# Designing a minibinder for gas vesicle synthesis protein GvpLGvpF

The target was the gas vesicle synthesis protein GvpLGvpF, from Eubacteriales.

Target sequence: MKQPYLLGFIRNCTDLPSEPPLSPELTRMGEHCVIWCKSPMEIFSTKQDFLSAMLQWFEQIQQLELTVLPIQSGVSVSNEVHLVELLRTYQRELELCFDKVEGCSEYCLTILKRNQEFAHLSYSALRENVQSGKEYLDRMRVWHQLIEREVLQAREIISHFSTRLTPWIKDFWSEAPQTRGAGINLGFLVSNAFKQEFINELKTLLEEVDFTDEWTGPWPPFHFSSFSLKPESFLIHESLNWGKRRVTS

Starting binder sequence: MPDSNSARALLQVLIERLPDEADRREARRMIDAVMEEIAGEPELLPFTPANARRILELARQKFPDPNSQRLVRALSQMQRILEFILGDSDAFS

Folding the sequences together gives this model.
Amino acid sequence: MKQPYLLGFIRNCTDLPSEPPLSPELTRMGEHCVIWCKSPMEIFSTKQDFLSAMLQWFEQIQQLELTVLPIQSGVSVSNEVHLVELLRTYQRELELCFDKVEGCSEYCLTILKRNQEFAHLSYSALRENVQSGKEYLDRMRVWHQLIEREVLQAREIISHFSTRLTPWIKDFWSEAPQTRGAGINLGFLVSNAFKQEFINELKTLLEEVDFTDEWTGPWPPFHFSSFSLKPESFLIHESLNWGKRRVTS
Amino acid sequence: MPDSNSARALLQVLIERLPDEADRREARRMIDAVMEEIAGEPELLPFTPANARRILELARQKFPDPNSQRLVRALSQMQRILEFILGDSDAFS
Repeated sequence: MKQPYLLGFIRNCTDLPSEPPLSPELTRMGEHCVIWCKSPMEIFSTKQDFLSAMLQWFEQIQQLELTVLPIQSGVSVSNEVHLVELLRTYQRELELCFDKVEGCSEYCLTILKRNQEFAHLSYSALRENVQSGKEYLDRMRVWHQLIEREVLQAREIISHFSTRLTPWIKDFWSEAPQTRGAGINLGFLVSNAFKQEFINELKTLLEEVDFTDEWTGPWPPFHFSSFSLKPESFLIHESLNWGKRRVTS
Repeated sequence: MPDSNSARALLQVLIERLPDEADRREARRMIDAVMEEIAGEPELLPFTPANARRILELARQKFPDPNSQRLVRALSQMQRILEFILGDSDAFS
């Protein structure tokens, strides 16, 4: 018996892109469905082919304006008979997630400061060619001052964007830079009905901040599905490894 | 397994999702140049979140012009989405 590989959840769906080679299938309980396929290692010869197929599948989903809750971790069910048990187990979490994200898409934005003071002083450079402990400590002091300033700037920018975009978004996600020069990442949950208003205001904001930027979307609500699968006896959490399979055969 | 599990192979998947052919060509050129520069650093060959981010950071440093910076940011956004989609897959091993 095959171990169904879980792709995501969908509510009240009768039509789903199901083309080969991925050939996703639906199992339904009430208003919720789980989307699954055969093991990707049985379908695809390479990780690259699997990833390409997954990206194409999500593109088709977005073109149809379907709302899929993606599964963050690669997870399988131990056998097909447990797919309904999965849906029963997570019925309440699915209701809460879909009440939040149904009819919405995610948009991702990266904002990068155009000119950075002491751009060459990175974390990795702190020890490069250092001649003394004093020199190292001086570099650490400057590095800390710069990162503190950059974090404060990032918080101001995040607050500005989230405030201005509030009329058009249901939620947002943000990540301040983890290293100097990494950029500010923002994600927005946008109702499909407000897509154009959101895009127009986002473009206006981006013209105001004089940063270089790039945004992508629409995407499934990857960062707004606050639903994760816990270790259950019928679930298998397992990495796919094409390299390991080839070595053993 | 350099072809199927390497950072280059995954970055090629991301590059092919760029809608403009000129952008795809430039992104390939940027990543090829970085991969040649790090050829002696085998710890950066497997695709992991840390390695993918490091390779894109090196591209950002190596190609400071605004158009290259735009492409690096688009690839970085797609890489993060793909890492989320795959979760426990080899993309993080």

All structures and binding effects here were computed rather than measured, and could be mistaken.

## Helix 4 and the N-terminal loop

The first design swapped arginine 73 to serine in the binder's helix 4, which greatly improved predicted binding over the starting sequence. Arg73 had rested against Thr110 on a target strand, while the serine touched both Thr110 and target Glu214. The binder also shifted: its Gln69 reached target Leu112 and its Ser4 backbone hydrogen-bonded to target Gln48, although its Leu86 left target Phe50. Removing a long side chain may have let the helix settle against the strands. This design became the template, the sequence on which further swaps were made.

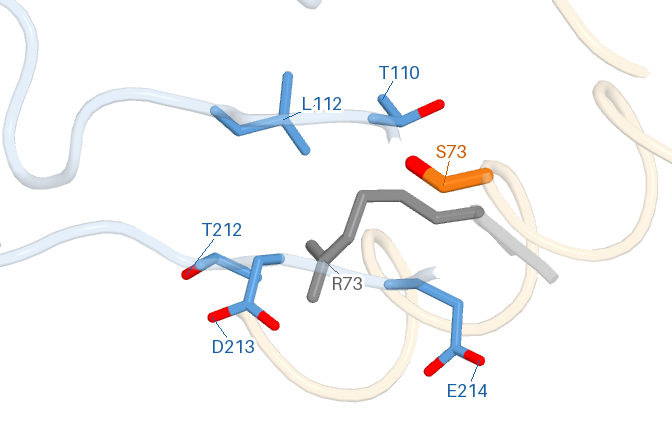
Binder arginine 73 (gray) to serine (orange), with target Thr110, Leu112, Thr212, Asp213 and Glu214 in blue. In every panel, a dashed line is a polar contact in that particular model; the text follows the consensus of the predictions, so the two can differ.

A binder combining serine 4 to glycine, in the N-terminal loop, with leucine 82 to alanine, in helix 4, was predicted to outbind the template. Gly4 gave up the serine's contact with target Thr46 and bonded to target Gln48 backbone to backbone. Position 82 traded target Leu55 for Leu51. As the pose moved, binder Asn5 gained a hydrogen bond to the backbone of target Lys47, and binder Ile85 exchanged target Phe222 for Phe50 and Leu51. This design alone could not separate the two swaps, and both entered the template.

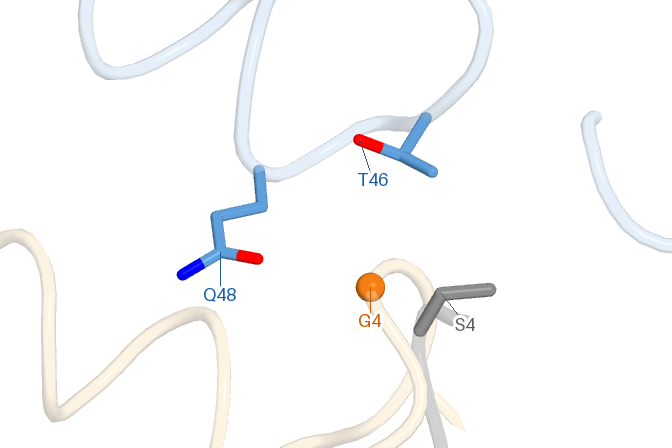
Binder serine 4 to glycine, beside target Thr46 and Gln48.

Changing glycine 4 back to serine left predicted affinity flat. The serine touched target Thr46 again and lost the backbone-to-backbone bond with target Gln48. Since either residue served, Ala82 was the likelier source of the previous gain, perhaps because a small side chain let helix 4 sit better against the target's leucines. The template kept Gly4.

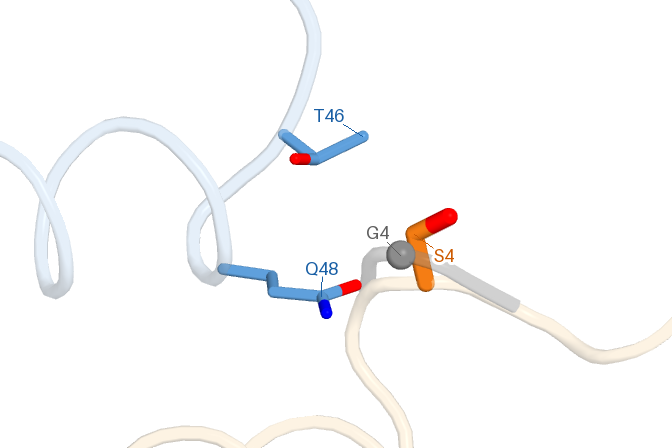
Binder glycine 4 to serine, beside target Thr46 and Gln48.

## Along the target's Lys47 to Glu59 stretch

The next design paired alanine 9 to asparagine, in helix 1, with isoleucine 85 to leucine, in helix 4. The modelled consequence was preserved binding. Asn9 leaned on target Gln48 as the alanine had. Leu85 kept the isoleucine's contacts with target Leu51, Met54, Leu55 and Phe58, and its backbone bond to target Ser73, while trading Phe50 for Phe222. This greasy patch appeared to accept either hydrophobic shape. Neither swap was kept.

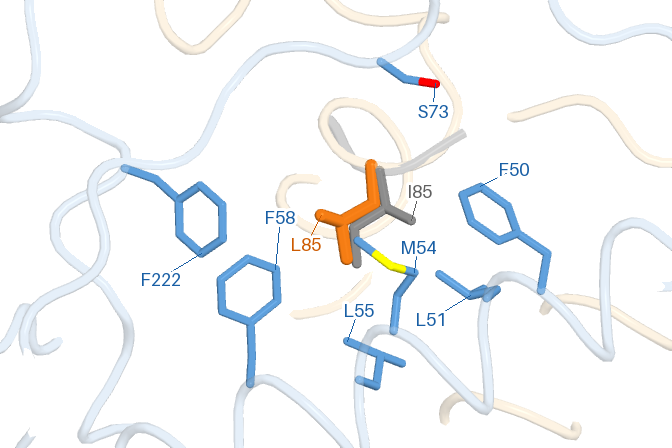
Binder isoleucine 85 to leucine, among target Phe50, Leu51, Met54, Leu55, Phe58, Ser73 and Phe222.

With phenylalanine 47 swapped to tyrosine in a binder loop, the complex was predicted to strengthen. Both rings only grazed target Lys47, and elsewhere binder Ala74 lost its contact with target Glu214. The contacts did not explain why an added hydroxyl helped. Tyr47 joined the template.

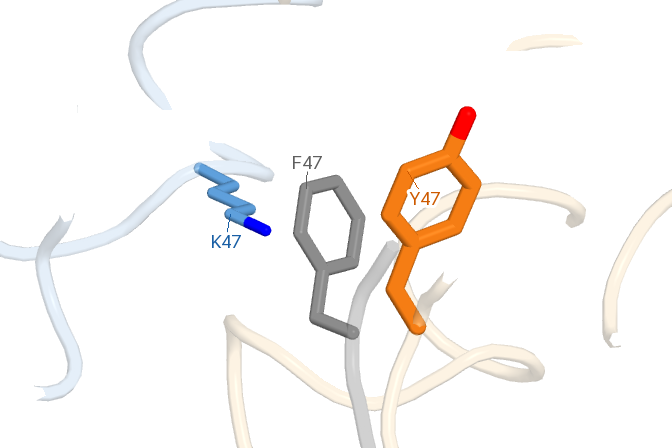
Binder phenylalanine 47 to tyrosine, near target Lys47.

Swapping leucine 10 to tyrosine in helix 1, together with arginine 70 to proline in helix 4, reduced predicted binding. Leu10 had touched target Lys47, Gln48 and Leu51, but the tyrosine missed Leu51. Pro70 lay against target Thr212 and Glu214 without the arginine's salt bridge to Glu214. Binder Gly4 and Asn5 also lost their hydrogen bonds to the target backbone. Poorer hydrophobic fit, the missing charge pair or proline's tendency to disrupt helices could each have contributed. The template stayed as it was.

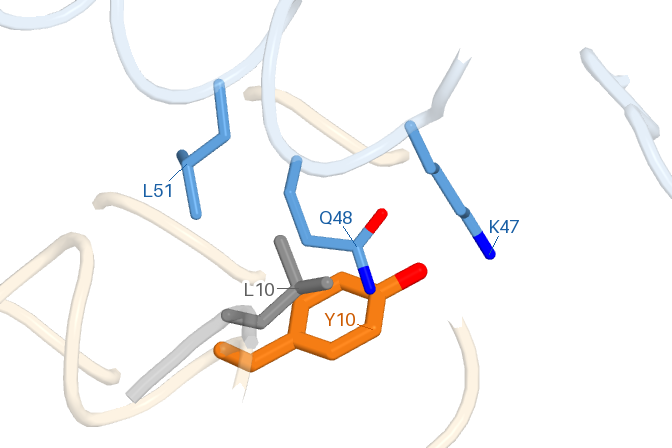
Binder leucine 10 to tyrosine, with target Lys47, Gln48 and Leu51.

A binder with leucine 10 to isoleucine and arginine 17 to leucine, both in helix 1, matched the template in computed affinity. Ile10 retained target Lys47, Gln48 and Leu51. Leu17 still met target Leu55 but could not form the arginine's salt bridge with target Glu59, suggesting that this charge pair was dispensable when the packing survived. The swaps were not carried forward.

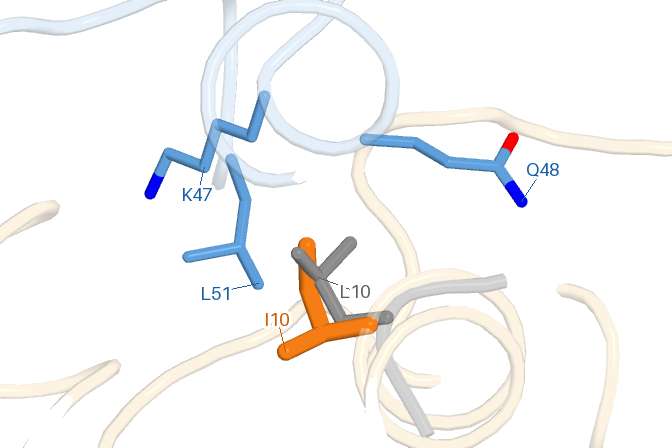
Binder leucine 10 to isoleucine, with target Lys47, Gln48 and Leu51.

## The C-terminal tail and helices 3 and 4

For aspartate 90 to serine, in the binder's tail, the affinity prediction came back essentially unchanged. Neither residue made lasting contact with the target, so the negative charge probably mattered little there. The template retained Asp90.

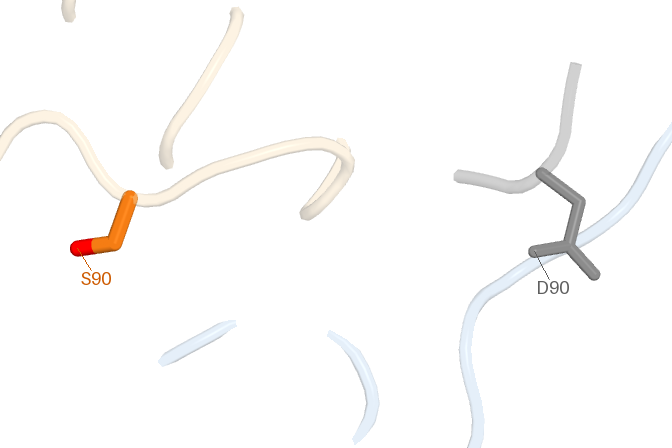
Binder aspartate 90 to serine, with the old binder overlaid on the new pose and no target residue close enough to draw.

Glutamine 61 to arginine, in helix 3, came with isoleucine 81 to alanine, in helix 4. The predicted result was binding much like the template's. Position 61 had no stable target partner before or after. Ala81 still touched target Trp219 and Phe222, as the isoleucine had, so a methyl group seemed sufficient against these rings. Elsewhere, binder Ala74 regained target Glu214 and binder Leu86 lost target Lys47. Neither swap was adopted.

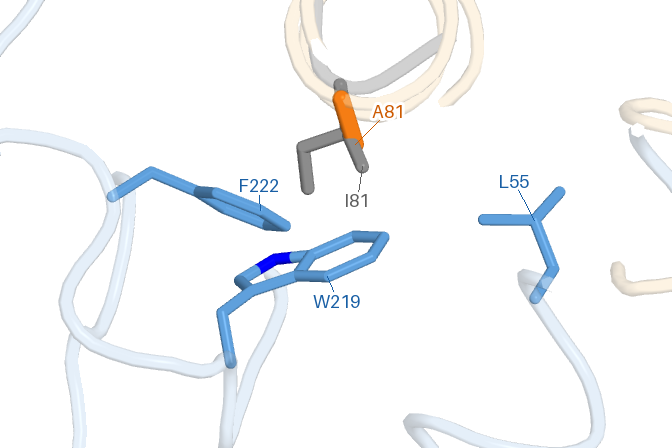
Binder isoleucine 81 to alanine, with target Leu55, Trp219 and Phe222.

Owing to glycine 4 to serine in the N-terminal loop and arginine 70 to tyrosine in helix 4, the modelled complex weakened. Tyr70 stayed against target Glu214 but had no positive charge to pair with it. Ser4 touched target Thr46 and bonded through its backbone to target Gln48, while binder Asn5 lost its hold on target Thr46 and Lys47. Because Ser4 alone had been neutral in an earlier template, suspicion fell on the lost salt bridge, which the Pro70 design had also lacked. Both swaps were dropped.

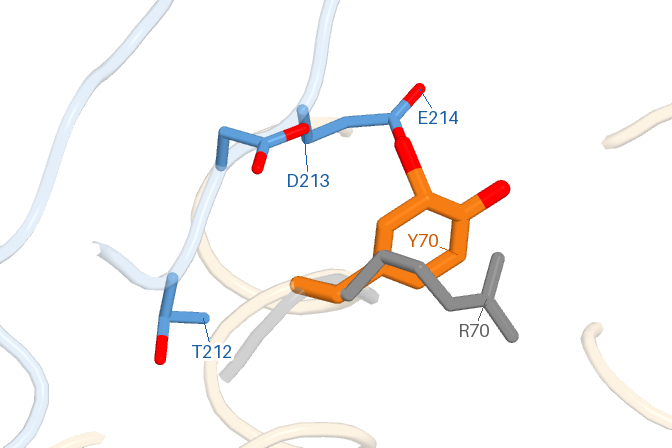
Binder arginine 70 to tyrosine, with target Thr212, Asp213 and Glu214.

## The contact face of helix 1

Leucine 10 to methionine plus arginine 17 to proline lowered predicted binding relative to the template. Met10 kept target Lys47 and Gln48 but, like Tyr10, missed Leu51. Pro17 lost the salt bridge to target Glu59 and hardly reached target Leu55. Binder Asn5 again let go of target Thr46 and Lys47, though binder Pro66 and Ser73 made new contacts on the target's strands. The Leu17 design had managed without the salt bridge, so lost packing or a proline-distorted helix seemed the better explanation. The template was unchanged.

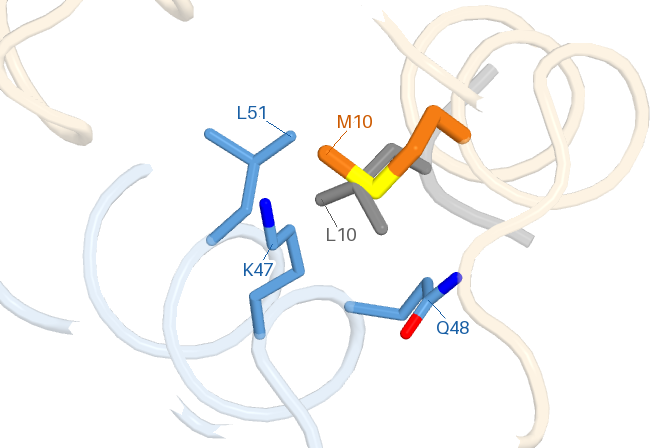
Binder leucine 10 to methionine, with target Lys47, Gln48 and Leu51.

The binder with valine 13 swapped to serine was expected to bind about as well as the template. Valine had nestled against target Gln48, Leu51 and Ser52. Serine kept the Leu51 contact and hydrogen-bonded to Ser52, which may have offset the reduced packing at this partly polar spot. Val13 stayed.

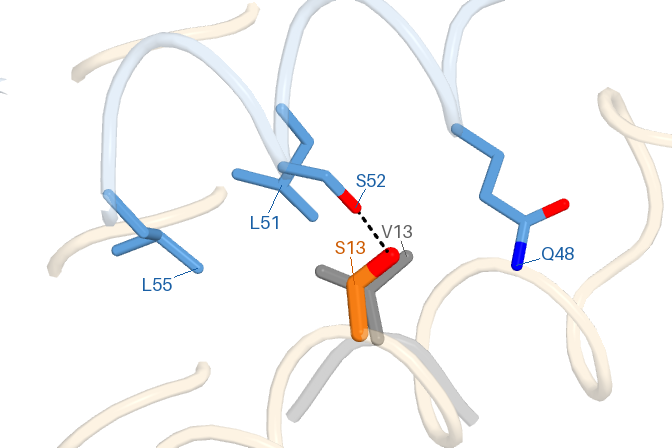
Binder valine 13 to serine, with target Gln48, Leu51, Ser52 and Leu55.

## Helix 4 against the target's strands and loops

Glutamine 77 to threonine registered no real change in predicted affinity. The glutamine had hydrogen-bonded to target Thr110 and Thr216 and to the backbone of Glu214 and Thr216. The shorter threonine kept only the bond to the Thr216 side chain, but sat against target Cys108, Leu109, Thr110 and Thr216. Binder Ser73 also gained a bond to the backbone of target Thr110, so local rearrangement may have compensated. The template kept Gln77.

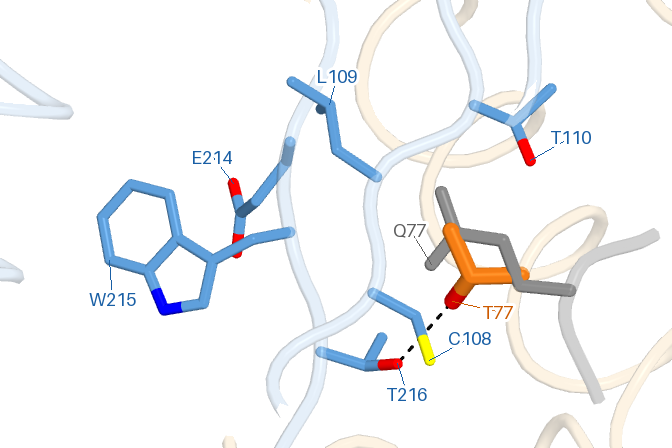
Binder glutamine 77 to threonine, with target Cys108, Leu109, Thr110, Glu214, Trp215 and Thr216.

The computed consequence of phenylalanine 84 to isoleucine was that binding held steady. The ring had spanned target Pro70, Ile71, Gln72 and Phe222, whereas isoleucine reached only Phe222. Binder Leu86 also lost target Lys47. The ring's wider reach apparently added little, and the swap was not kept.

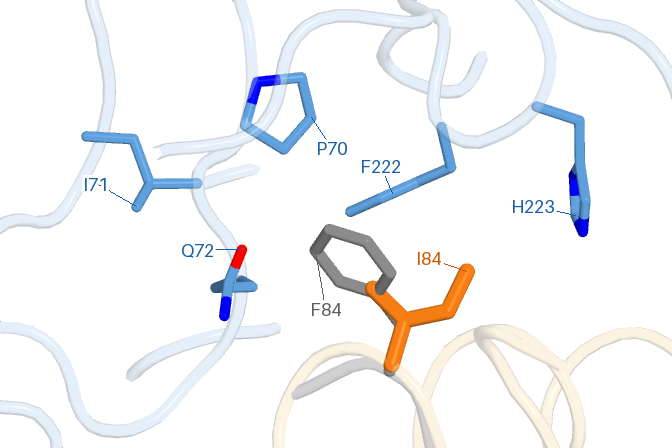
Binder phenylalanine 84 to isoleucine, with target Pro70, Ile71, Gln72, Phe222 and His223.

## The whole interface

The best design overall carried serine 4 to glycine, phenylalanine 47 to tyrosine, arginine 73 to serine and leucine 82 to alanine. It was predicted to bind far better than the start, and its interface was modelled with confidence.

Final binder sequence: MPDGNSARALLQVLIERLPDEADRREARRMIDAVMEEIAGEPELLPYTPANARRILELARQKFPDPNSQRLVSALSQMQRIAEFILGDSDAFS

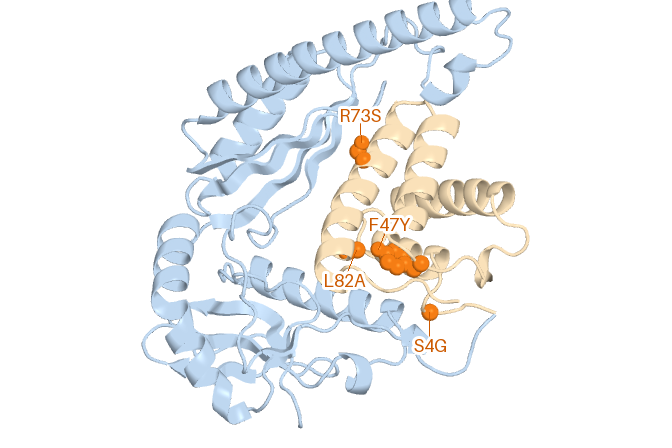
The final complex, with the target in pale blue, the binder in pale orange and side chains that differ from the start as orange spheres.

The predictions favored an interface carried by binder helices 4 and 1. On helix 4, hydrophobic Met78, Ile81, Phe84, Ile85 and Leu86 covered the target's nonpolar surface around Leu51, Trp219 and Phe222, with some freedom of shape at 81, 84 and 85. Polar glutamine or threonine at 77 suited target Thr216, and binder Arg70 and Arg80 paired with target Glu214 and Glu175, though Arg80 was never varied. On helix 1, leucine or isoleucine at 10 maintained contact with target Leu51, while positions 13 and 17 accepted both polar and nonpolar residues.

Above all, the predictions favored a small serine at binder position 73, along with tyrosine at 47 and probably alanine at 82. They argued against a bulky arginine at 73. More tentatively, since these swaps came in pairs, they argued against losing the positive charge at 70, placing tyrosine or methionine at 10, and putting proline into either contact helix.